The target is a DUF4254 domain-containing protein from Nocardia.

Target sequence: MISSPTELGRQLVLGTGVHPILPDWHALMAAFCGHIGDQPDAHPVTQCARALAETHHAYRGFSQGGLFYIGTCEVLVASIDAWVDLHAPHADRCPRLLGAAVDEMALAQLDANETLRTCRDGRDERVHAAFHRLAILAGRWTDLVAEVVDGQPPFPKDEHR

Starting minibinder: MFDLQFYLFLLFGNPDLTEKEAEKIAKEAREKIKENYSEEEAKIALEEFEKYYKDYKEYKVKN

In silico complex, binder last:
Amino acid sequence: MISSPTELGRQLVLGTGVHPILPDWHALMAAFCGHIGDQPDAHPVTQCARALAETHHAYRGFSQGGLFYIGTCEVLVASIDAWVDLHAPHADRCPRLLGAAVDEMALAQLDANETLRTCRDGRDERVHAAFHRLAILAGRWTDLVAEVVDGQPPFPKDEHR
Amino acid sequence: MFDLQFYLFLLFGNPDLTEKEAEKIAKEAREKIKENYSEEEAKIALEEFEKYYKDYKEYKVKN
Repeated sequence: MISSPTELGRQLVLGTGVHPILPDWHALMAAFCGHIGDQPDAHPVTQCARALAETHHAYRGFSQGGLFYIGTCEVLVASIDAWVDLHAPHADRCPRLLGAAVDEMALAQLDANETLRTCRDGRDERVHAAFHRLAILAGRWTDLVAEVVDGQPPFPKDEHR
Repeated sequence: MFDLQFYLFLLFGNPDLTEKEAEKIAKEAREKIKENYSEEEAKIALEEFEKYYKDYKEYKVKN
């Protein structure tokens, strides 16, 4: 939960001034929106994130969500997982979780934007619920990155799992 | 890189924002729109941002 504008500003600066092993949620959101990830030297995970968002958008509304759509997403998810396995020091703590997390965020981002566009009303509970879910998934991504990069997930105080 | 949807995400995705926090986000969004868009594009983006920010504020009053 972002609880202050100062913390928000610090998060924005950190997301743009450092090239960590994995992109932060801010970079993933930029990739989903098509602002980064198409350059040949872009981070491979941001390239896959952009492609996932493009793929989900392209097949939205198809009643026959064919094997090509499913297979393309599976390849992209597996590519993220393979990159994490190769580069993150503690990748084995979260096997096959990070690619799926990016995929979930890409779908949630698409859903939130579609809900906003369709409702055209920022007072609609559905709009707020869709964006809140995306924020939860962004927090989960941050926790997963900390676990595979640093080996120590940030835990809520009462967590026993 | 700037995206109007990013600032809408910060507003709508954080149910615990205070009025002061929301206004600081809005101030940042307005500055970034002016910074990253041409004058004509910025006008269109600001109108869209202000529409949804007004909706957000009305939602918060209700809830």

Every structure and binding outcome described here was predicted by computation rather than measured.

## Round 1: F12Q+K24Y+Y52F

The binder's Phe12, in helix 1, lay against the target's Gly122, His128 and Phe131, while Tyr52 in helix 3 rested on target Leu116 and Arg120. Binder Lys24, in helix 2, had no regular contact.

The prediction for this trio was reduced binding, and the start remained the working design. The variant could not be placed reliably on the target. Trading an aromatic ring for polar glutamine may have cost hydrophobic contact, though the other mutations could share the blame.

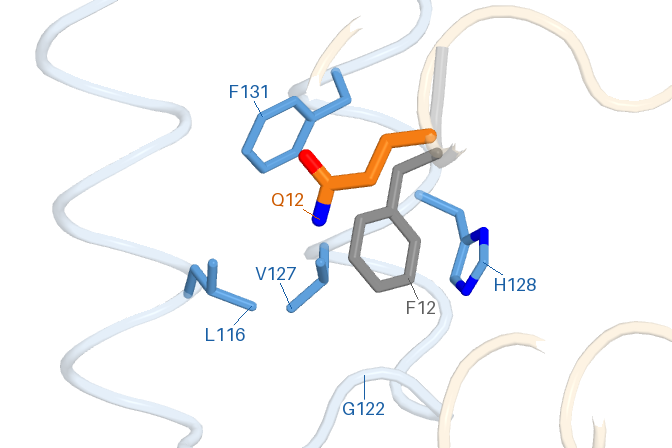
F12Q overlaid on the earlier pose near target Gly122, His128 and Phe131, with the old side chain gray, the new one orange and target residues blue. Each close-up shows one of several predicted models, with close polar atoms joined by dashes; the text follows the consensus of the predictions, so the two can differ.

## Round 2: D3E+E58D

Binder Asp3, in helix 1, touched target His35, and binder Glu58, in helix 3, formed a salt bridge with target Arg123.

In this variant the modelled interaction was strengthened, and it became the working design. Glu3 had no lasting contact, and Asp58 touched Arg123 without the salt bridge. The binder's Gln5 eased away from target Asn113, while its Phe2 gained contacts with target His26 and Met29. That new packing may explain the gain, but neither mutation can be credited alone.

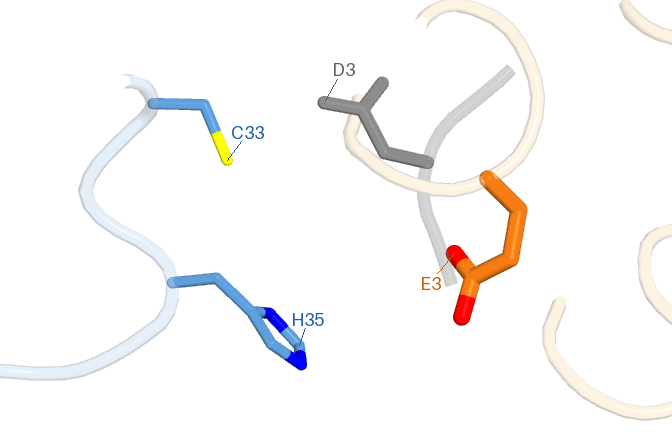
D3E beside target Cys33 and His35.

## Round 3: Q5N+F6W+N14H

In the binder's first helix, Gln5 grazed target Cys33, Gln109 and Asn113, and Phe6 leaned on target Trp25 and His26. The binder's loop residue Asn14 met target Pro5 and Thr6.

The computed consequence was much weaker binding, so the mutations were dropped. No dependable binding arrangement emerged. Tryptophan may have been too bulky for position 6, although it was not tested separately.

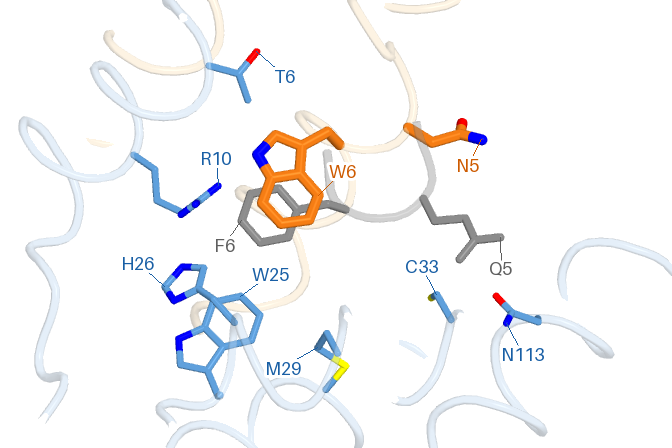
F6W and Q5N among target residues including Trp25, His26, Cys33 and Asn113.

## Round 4: F6Y+A26G

Binder Phe6, against target Trp25 and His26, gained a hydroxyl. Binder Ala26, in helix 2 and without a stable contact, became glycine.

The target was predicted to find this a far looser partner, and the working design stood. The binder's position was uncertain. The hydroxyl might have crowded the site, or the flexible glycine might have destabilized its helix.

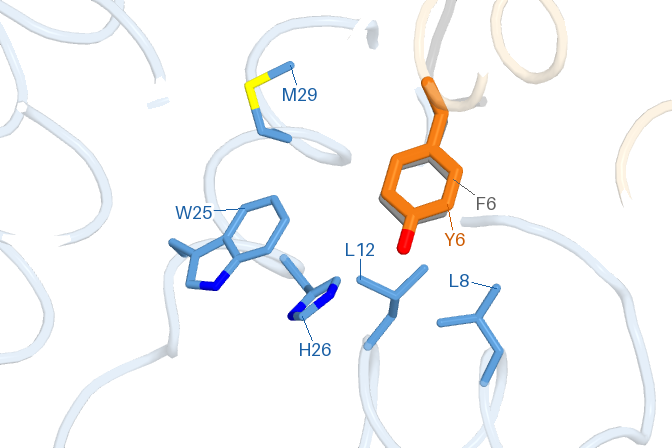
F6Y near target Leu12, Trp25, His26 and Met29.

## Round 5: F6L+Y59D

Binder Phe6, beside target Trp25 and His26, became leucine. Binder Tyr59, which lay along target Arg123, Glu125 and His128 from helix 3, became aspartate.

The model rated this binder as likely much looser than the working design, and it was set aside. It had no well-defined placement. Aspartate removed a ring and would bring negative charge near Glu125, so the result says little about leucine itself.

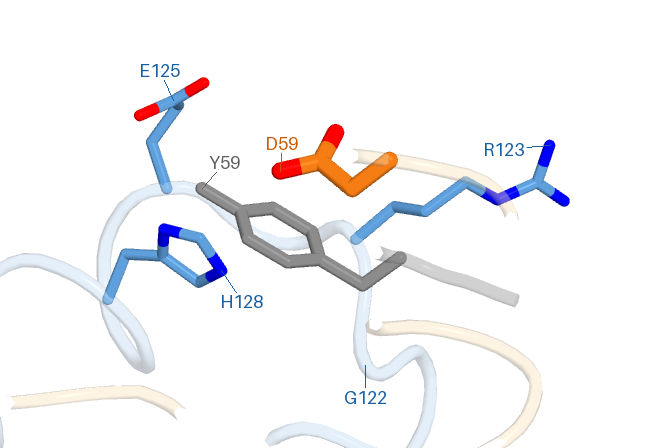
Y59D with target Gly122, Arg123, Glu125 and His128.

## Round 6: Y59F

This mutation removed only the hydroxyl from binder Tyr59, keeping the ring that met target Arg123, Glu125 and His128.

The predicted call was sharply reduced binding, and tyrosine stayed. Without a trustworthy model of the complex, the hydroxyl's role has to be inferred. It had hydrogen-bonded to Glu125 in the starting design and may suit this polar patch, although that bond was not evident in the working design.

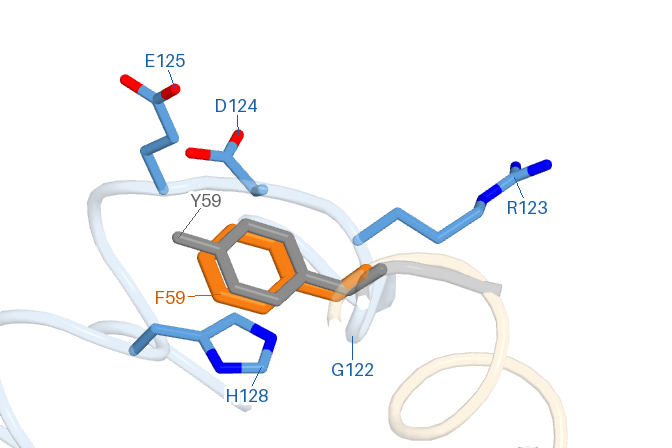
Y59F overlaid on the earlier pose near target Arg123, Glu125 and His128.

## Round 7: F6V

Binder Phe6, packed against target Trp25 and His26, was replaced with the much smaller valine.

The predicted interaction was greatly strengthened, and F6V joined the working design. Val6 kept the His26 contact and gave up Trp25. A compact side chain may let helix 1 settle more comfortably against the target. That would fit the poor showing of tryptophan, tyrosine and leucine here, though each had come with other mutations.

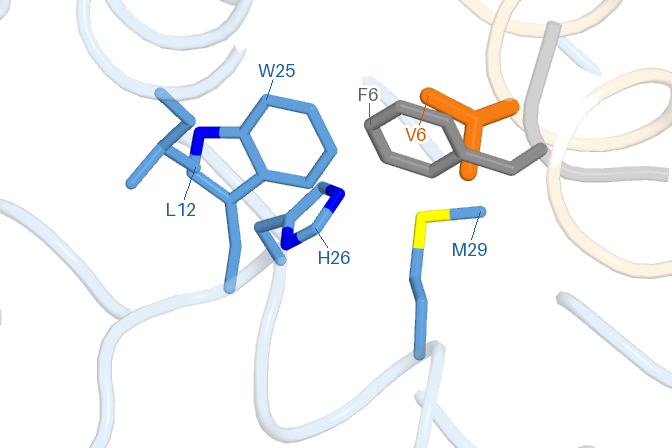
F6V near target Leu12, Trp25, His26 and Met29.

## Round 8: K32G+Y59Q

Binder Lys32, in helix 2, made no consistent contact. Binder Tyr59 rested on target Arg123, Glu125 and His128, and in this working design again hydrogen-bonded to Glu125.

The pair brought a large drop in computed binding and was discarded. The model could not settle on a bound position. Glutamine can form hydrogen bonds but lacks tyrosine's reach and flat face, and glycine may also have loosened helix 2.

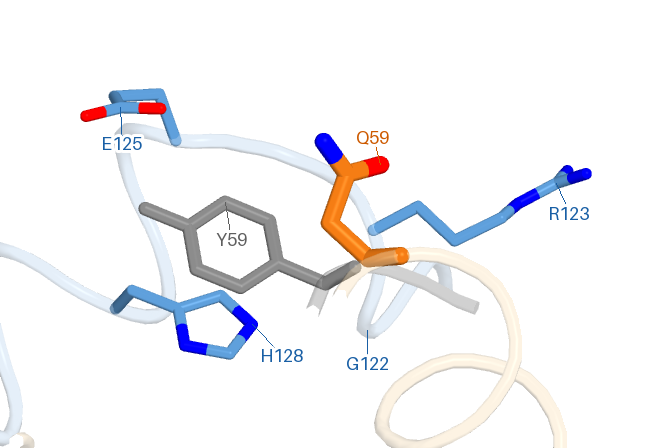
Y59Q overlaid on the earlier pose beside target Arg123, Glu125 and His128.

## Round 9: K51I

Binder Lys51, in helix 3, made a hydrogen bond to the backbone of target Arg120.

With isoleucine there, the binder was expected to be a much looser partner, so lysine was kept. Ile51 found no regular contact, and the binder shifted on the target. A short, nonpolar side chain cannot donate a hydrogen bond, which suggests that lysine helped hold helix 3 against this target loop.

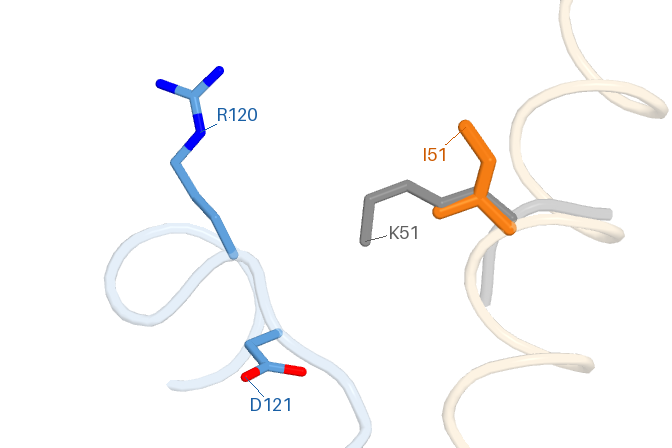
K51I next to target Arg120 and Asp121.

## Round 10: E19D+K54N+D58E

The binder's Glu19 in helix 2 and Lys54 in helix 3 had no persistent contacts. Its Asp58, which touched target Arg123, reverted to glutamate.

This binder was scored as likely tighter, and all three mutations were carried forward. Asp19 and Asn54 also stayed out of regular contact, while the longer Glu58 restored the salt bridge to Arg123. That is a plausible contribution but an unproven one, since round 2 had improved while losing the same bridge.

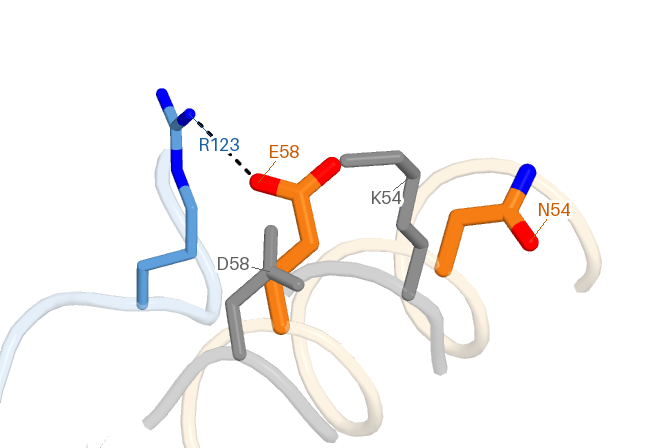
D58E and K54N with target Arg123.

## Round 11: F12L+Y52R+D55M

Binder Phe12 contacted target Gly122, Val127, His128 and Phe131, and binder Tyr52 covered target Leu116, Arg120 and Gly122. Binder Asp55, in helix 3, hydrogen-bonded to the target's Gly122 backbone and touched Arg123.

The set was predicted to reduce binding severely and was not kept. No convincing complex formed in the model. Losing two rings and a hydrogen bond around Gly122 may have undone that patch, and the new arginine could have been repelled by target Arg120.

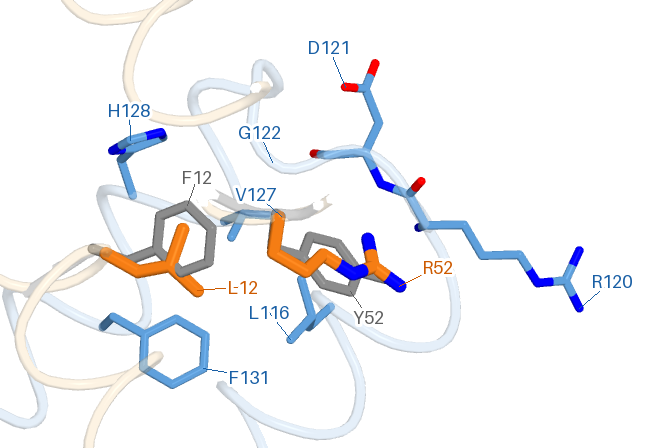
F12L and Y52R overlaid on the earlier pose near target Leu116, Arg120, Gly122 and Phe131.

## Round 12: F12Q+Y56L

Binder Phe12 sat against target Gly122, Val127, His128 and Phe131. Binder Tyr56, in helix 3, only brushed target Gly122 and His128.

The modelled interaction was greatly weakened, leaving the working design in place. Its bound position was unresolved. Glutamine at 12 had also featured in round 1, which points toward the lost ring as a cause without isolating it.

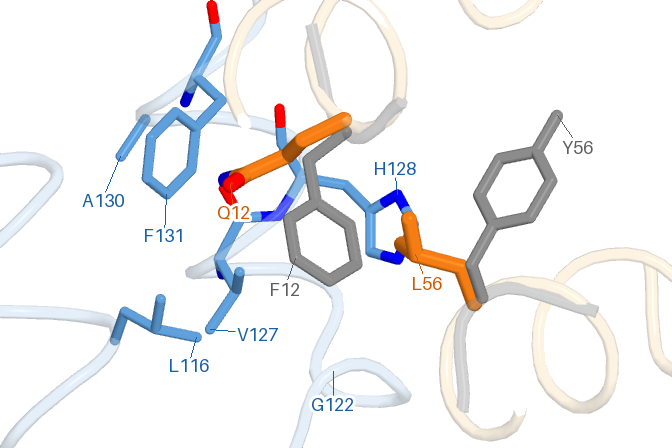
F12Q and Y56L overlaid on the earlier pose near target Gly122, Val127, His128 and Phe131.

## Round 13: L10I+F12L+E28I

In helix 1, binder Leu10 met target Gly9 and Leu12, and binder Phe12 occupied its site by target His128 and Phe131. Binder Glu28, in helix 2, touched target Val13.

The expected consequence was far weaker binding, and none of the three was retained. The binder had no reliable placement. All the new side chains were hydrophobic, so shape may matter here: leucine lacks a flat ring, and isoleucine branches close to the backbone.

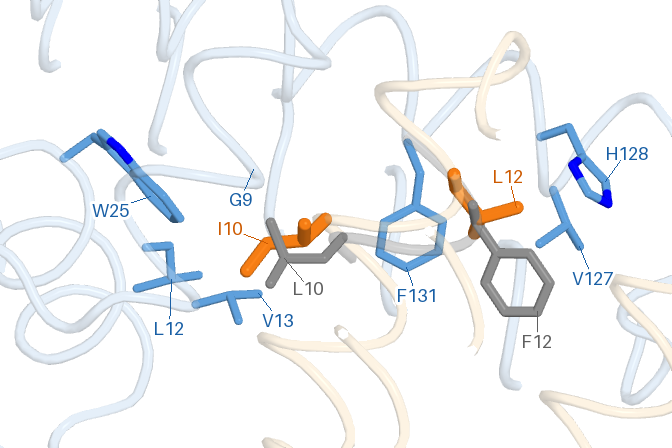
F12L and L10I overlaid on the earlier pose among target Gly9, Leu12, His128 and Phe131.

## Round 14: Y7F+L17K+E58G

Binder Tyr7, in helix 1, had no steady partner, and the binder's loop residue Leu17 skimmed target Thr6. Binder Glu58 held its salt bridge to target Arg123.

The prediction made this a much looser partner for the target, so the working design was unchanged. None of the new residues made a lasting contact. Glycine erased both the charge pairing and the packing at Arg123 and may have frayed helix 3, although the other mutations could have contributed.

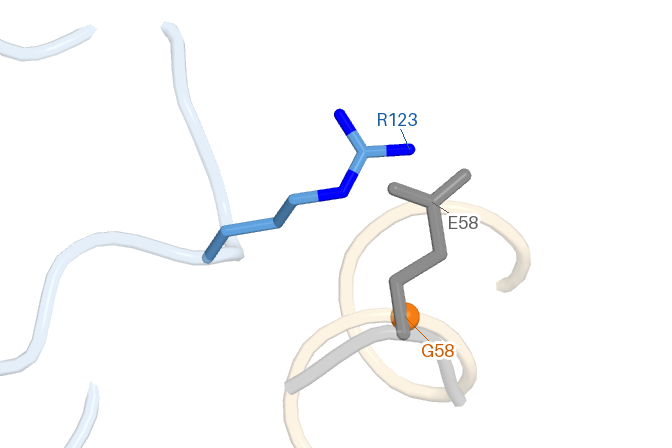
E58G beside target Arg123.

## Round 15: D55K

Binder Asp55 sat close to the like-charged target Asp121, while hydrogen-bonding to the target's Gly122 backbone and touching Arg123. Lysine reversed its charge.

The binder came out as likely far looser in the model, and aspartate stayed. No credible bound arrangement was found. Any relief near Asp121 was probably outweighed by the loss of a short hydrogen-bond acceptor and by new positive charge near target Arg120 and Arg123.

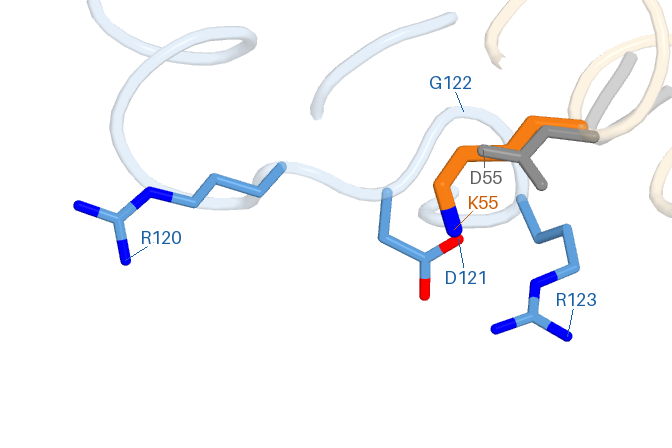
D55K overlaid on the earlier pose by target Arg120, Asp121, Gly122 and Arg123.

## Round 16: F12A+Y52I+Y56F

Three binder aromatics changed: Phe12 by target Val127, His128 and Phe131, Tyr52 on target Leu116 and Arg120, and Tyr56 lightly touching target His128. All three bordered target Gly122.

The predicted call was a steep loss of binding, and the variant was dropped. Its placement remained doubtful. Alanine and isoleucine probably left gaps where broad rings had covered the target, though the individual effects cannot be separated.

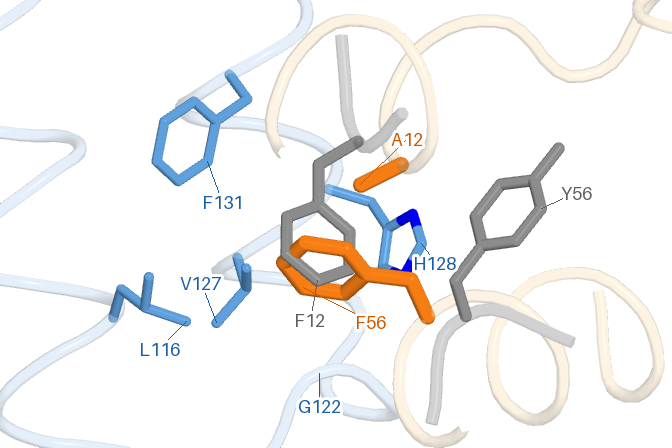
F12A and Y56F overlaid on the earlier pose near target Gly122, His128 and Phe131.

## Round 17: N14I+L17M+Y59F

In the binder's loop, Asn14 touched target Pro5 and hydrogen-bonded to the backbone of target Thr6, which Leu17 just reached. Binder Tyr59 lay on target Arg123, Glu125 and His128.

The computed interaction was much weakened, and the working design held. The model gave no secure position for the variant. Y59F had been damaging alone in round 6 and might suffice as an explanation, while isoleucine also lacks asparagine's hydrogen-bonding amide.

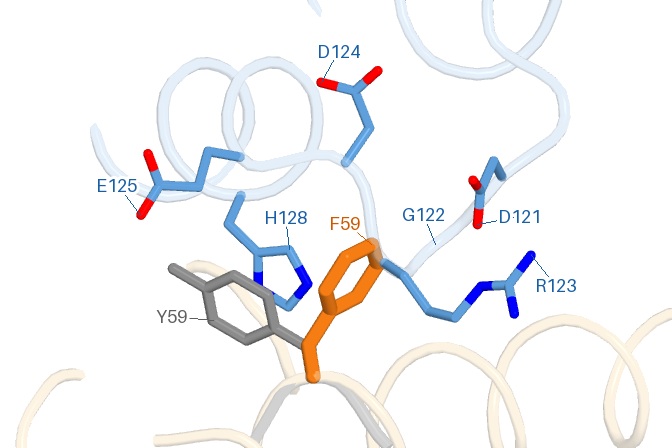
Y59F overlaid on the earlier pose near target Arg123, Glu125 and His128.

## What this target wants

The best design came from round 10 and differed from the start by D3E+F6V+E19D+K54N. It was predicted to bind far better than the start, with a confidently modelled interface.

Final sequence: MFELQVYLFLLFGNPDLTDKEAEKIAKEAREKIKENYSEEEAKIALEEFEKYYNDYKEYKVKN

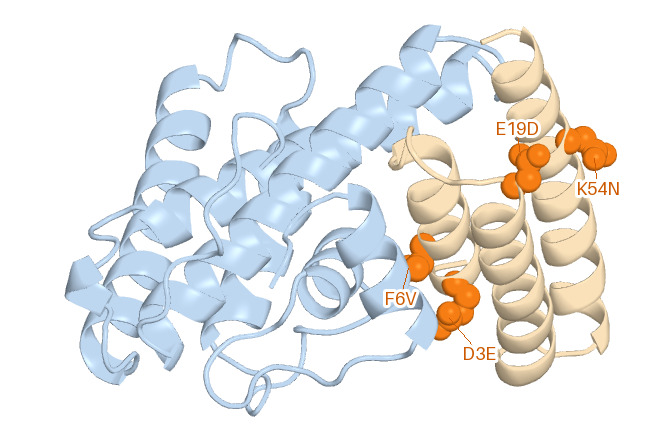
The final complex, with the target pale blue, the binder pale orange and the side chains that differ from the start as orange spheres.

On helix 1, the predictions favored a compact valine at binder position 6, against target His26, with larger hydrophobic residues around it. The binder's Phe2 covered target His26, Met29, Ala30, Cys33 and His35, and its Phe9 met target Trp25, Met29, Phe131, Leu134 and Ala135, though neither was varied. Binder Leu10 and Phe12 also appeared worth keeping. Every variant lacking the Phe12 ring fared worse, always alongside other mutations.

On helix 3, the predictions favored side chains that combine packing with polar contacts along the target's stretch from Arg120 to His128. Single mutations supported the binder's Lys51 and Asp55, both hydrogen-bonded to target backbone, and Tyr59 with its hydroxyl. Evidence was less direct for binder Tyr52 on target Leu116 and an acidic residue at 58 facing target Arg123. Elsewhere, binder Asn14 bonded to the target's Thr6 backbone, and the untested binder Glu21 paired with target Arg10.

The predictions argued against bulky rings at binder position 6, stripping the ring from 12, and swapping 51, 55 or 59 for side chains unable to make the same hydrogen bonds, even where a nearby like charge made the swap look attractive.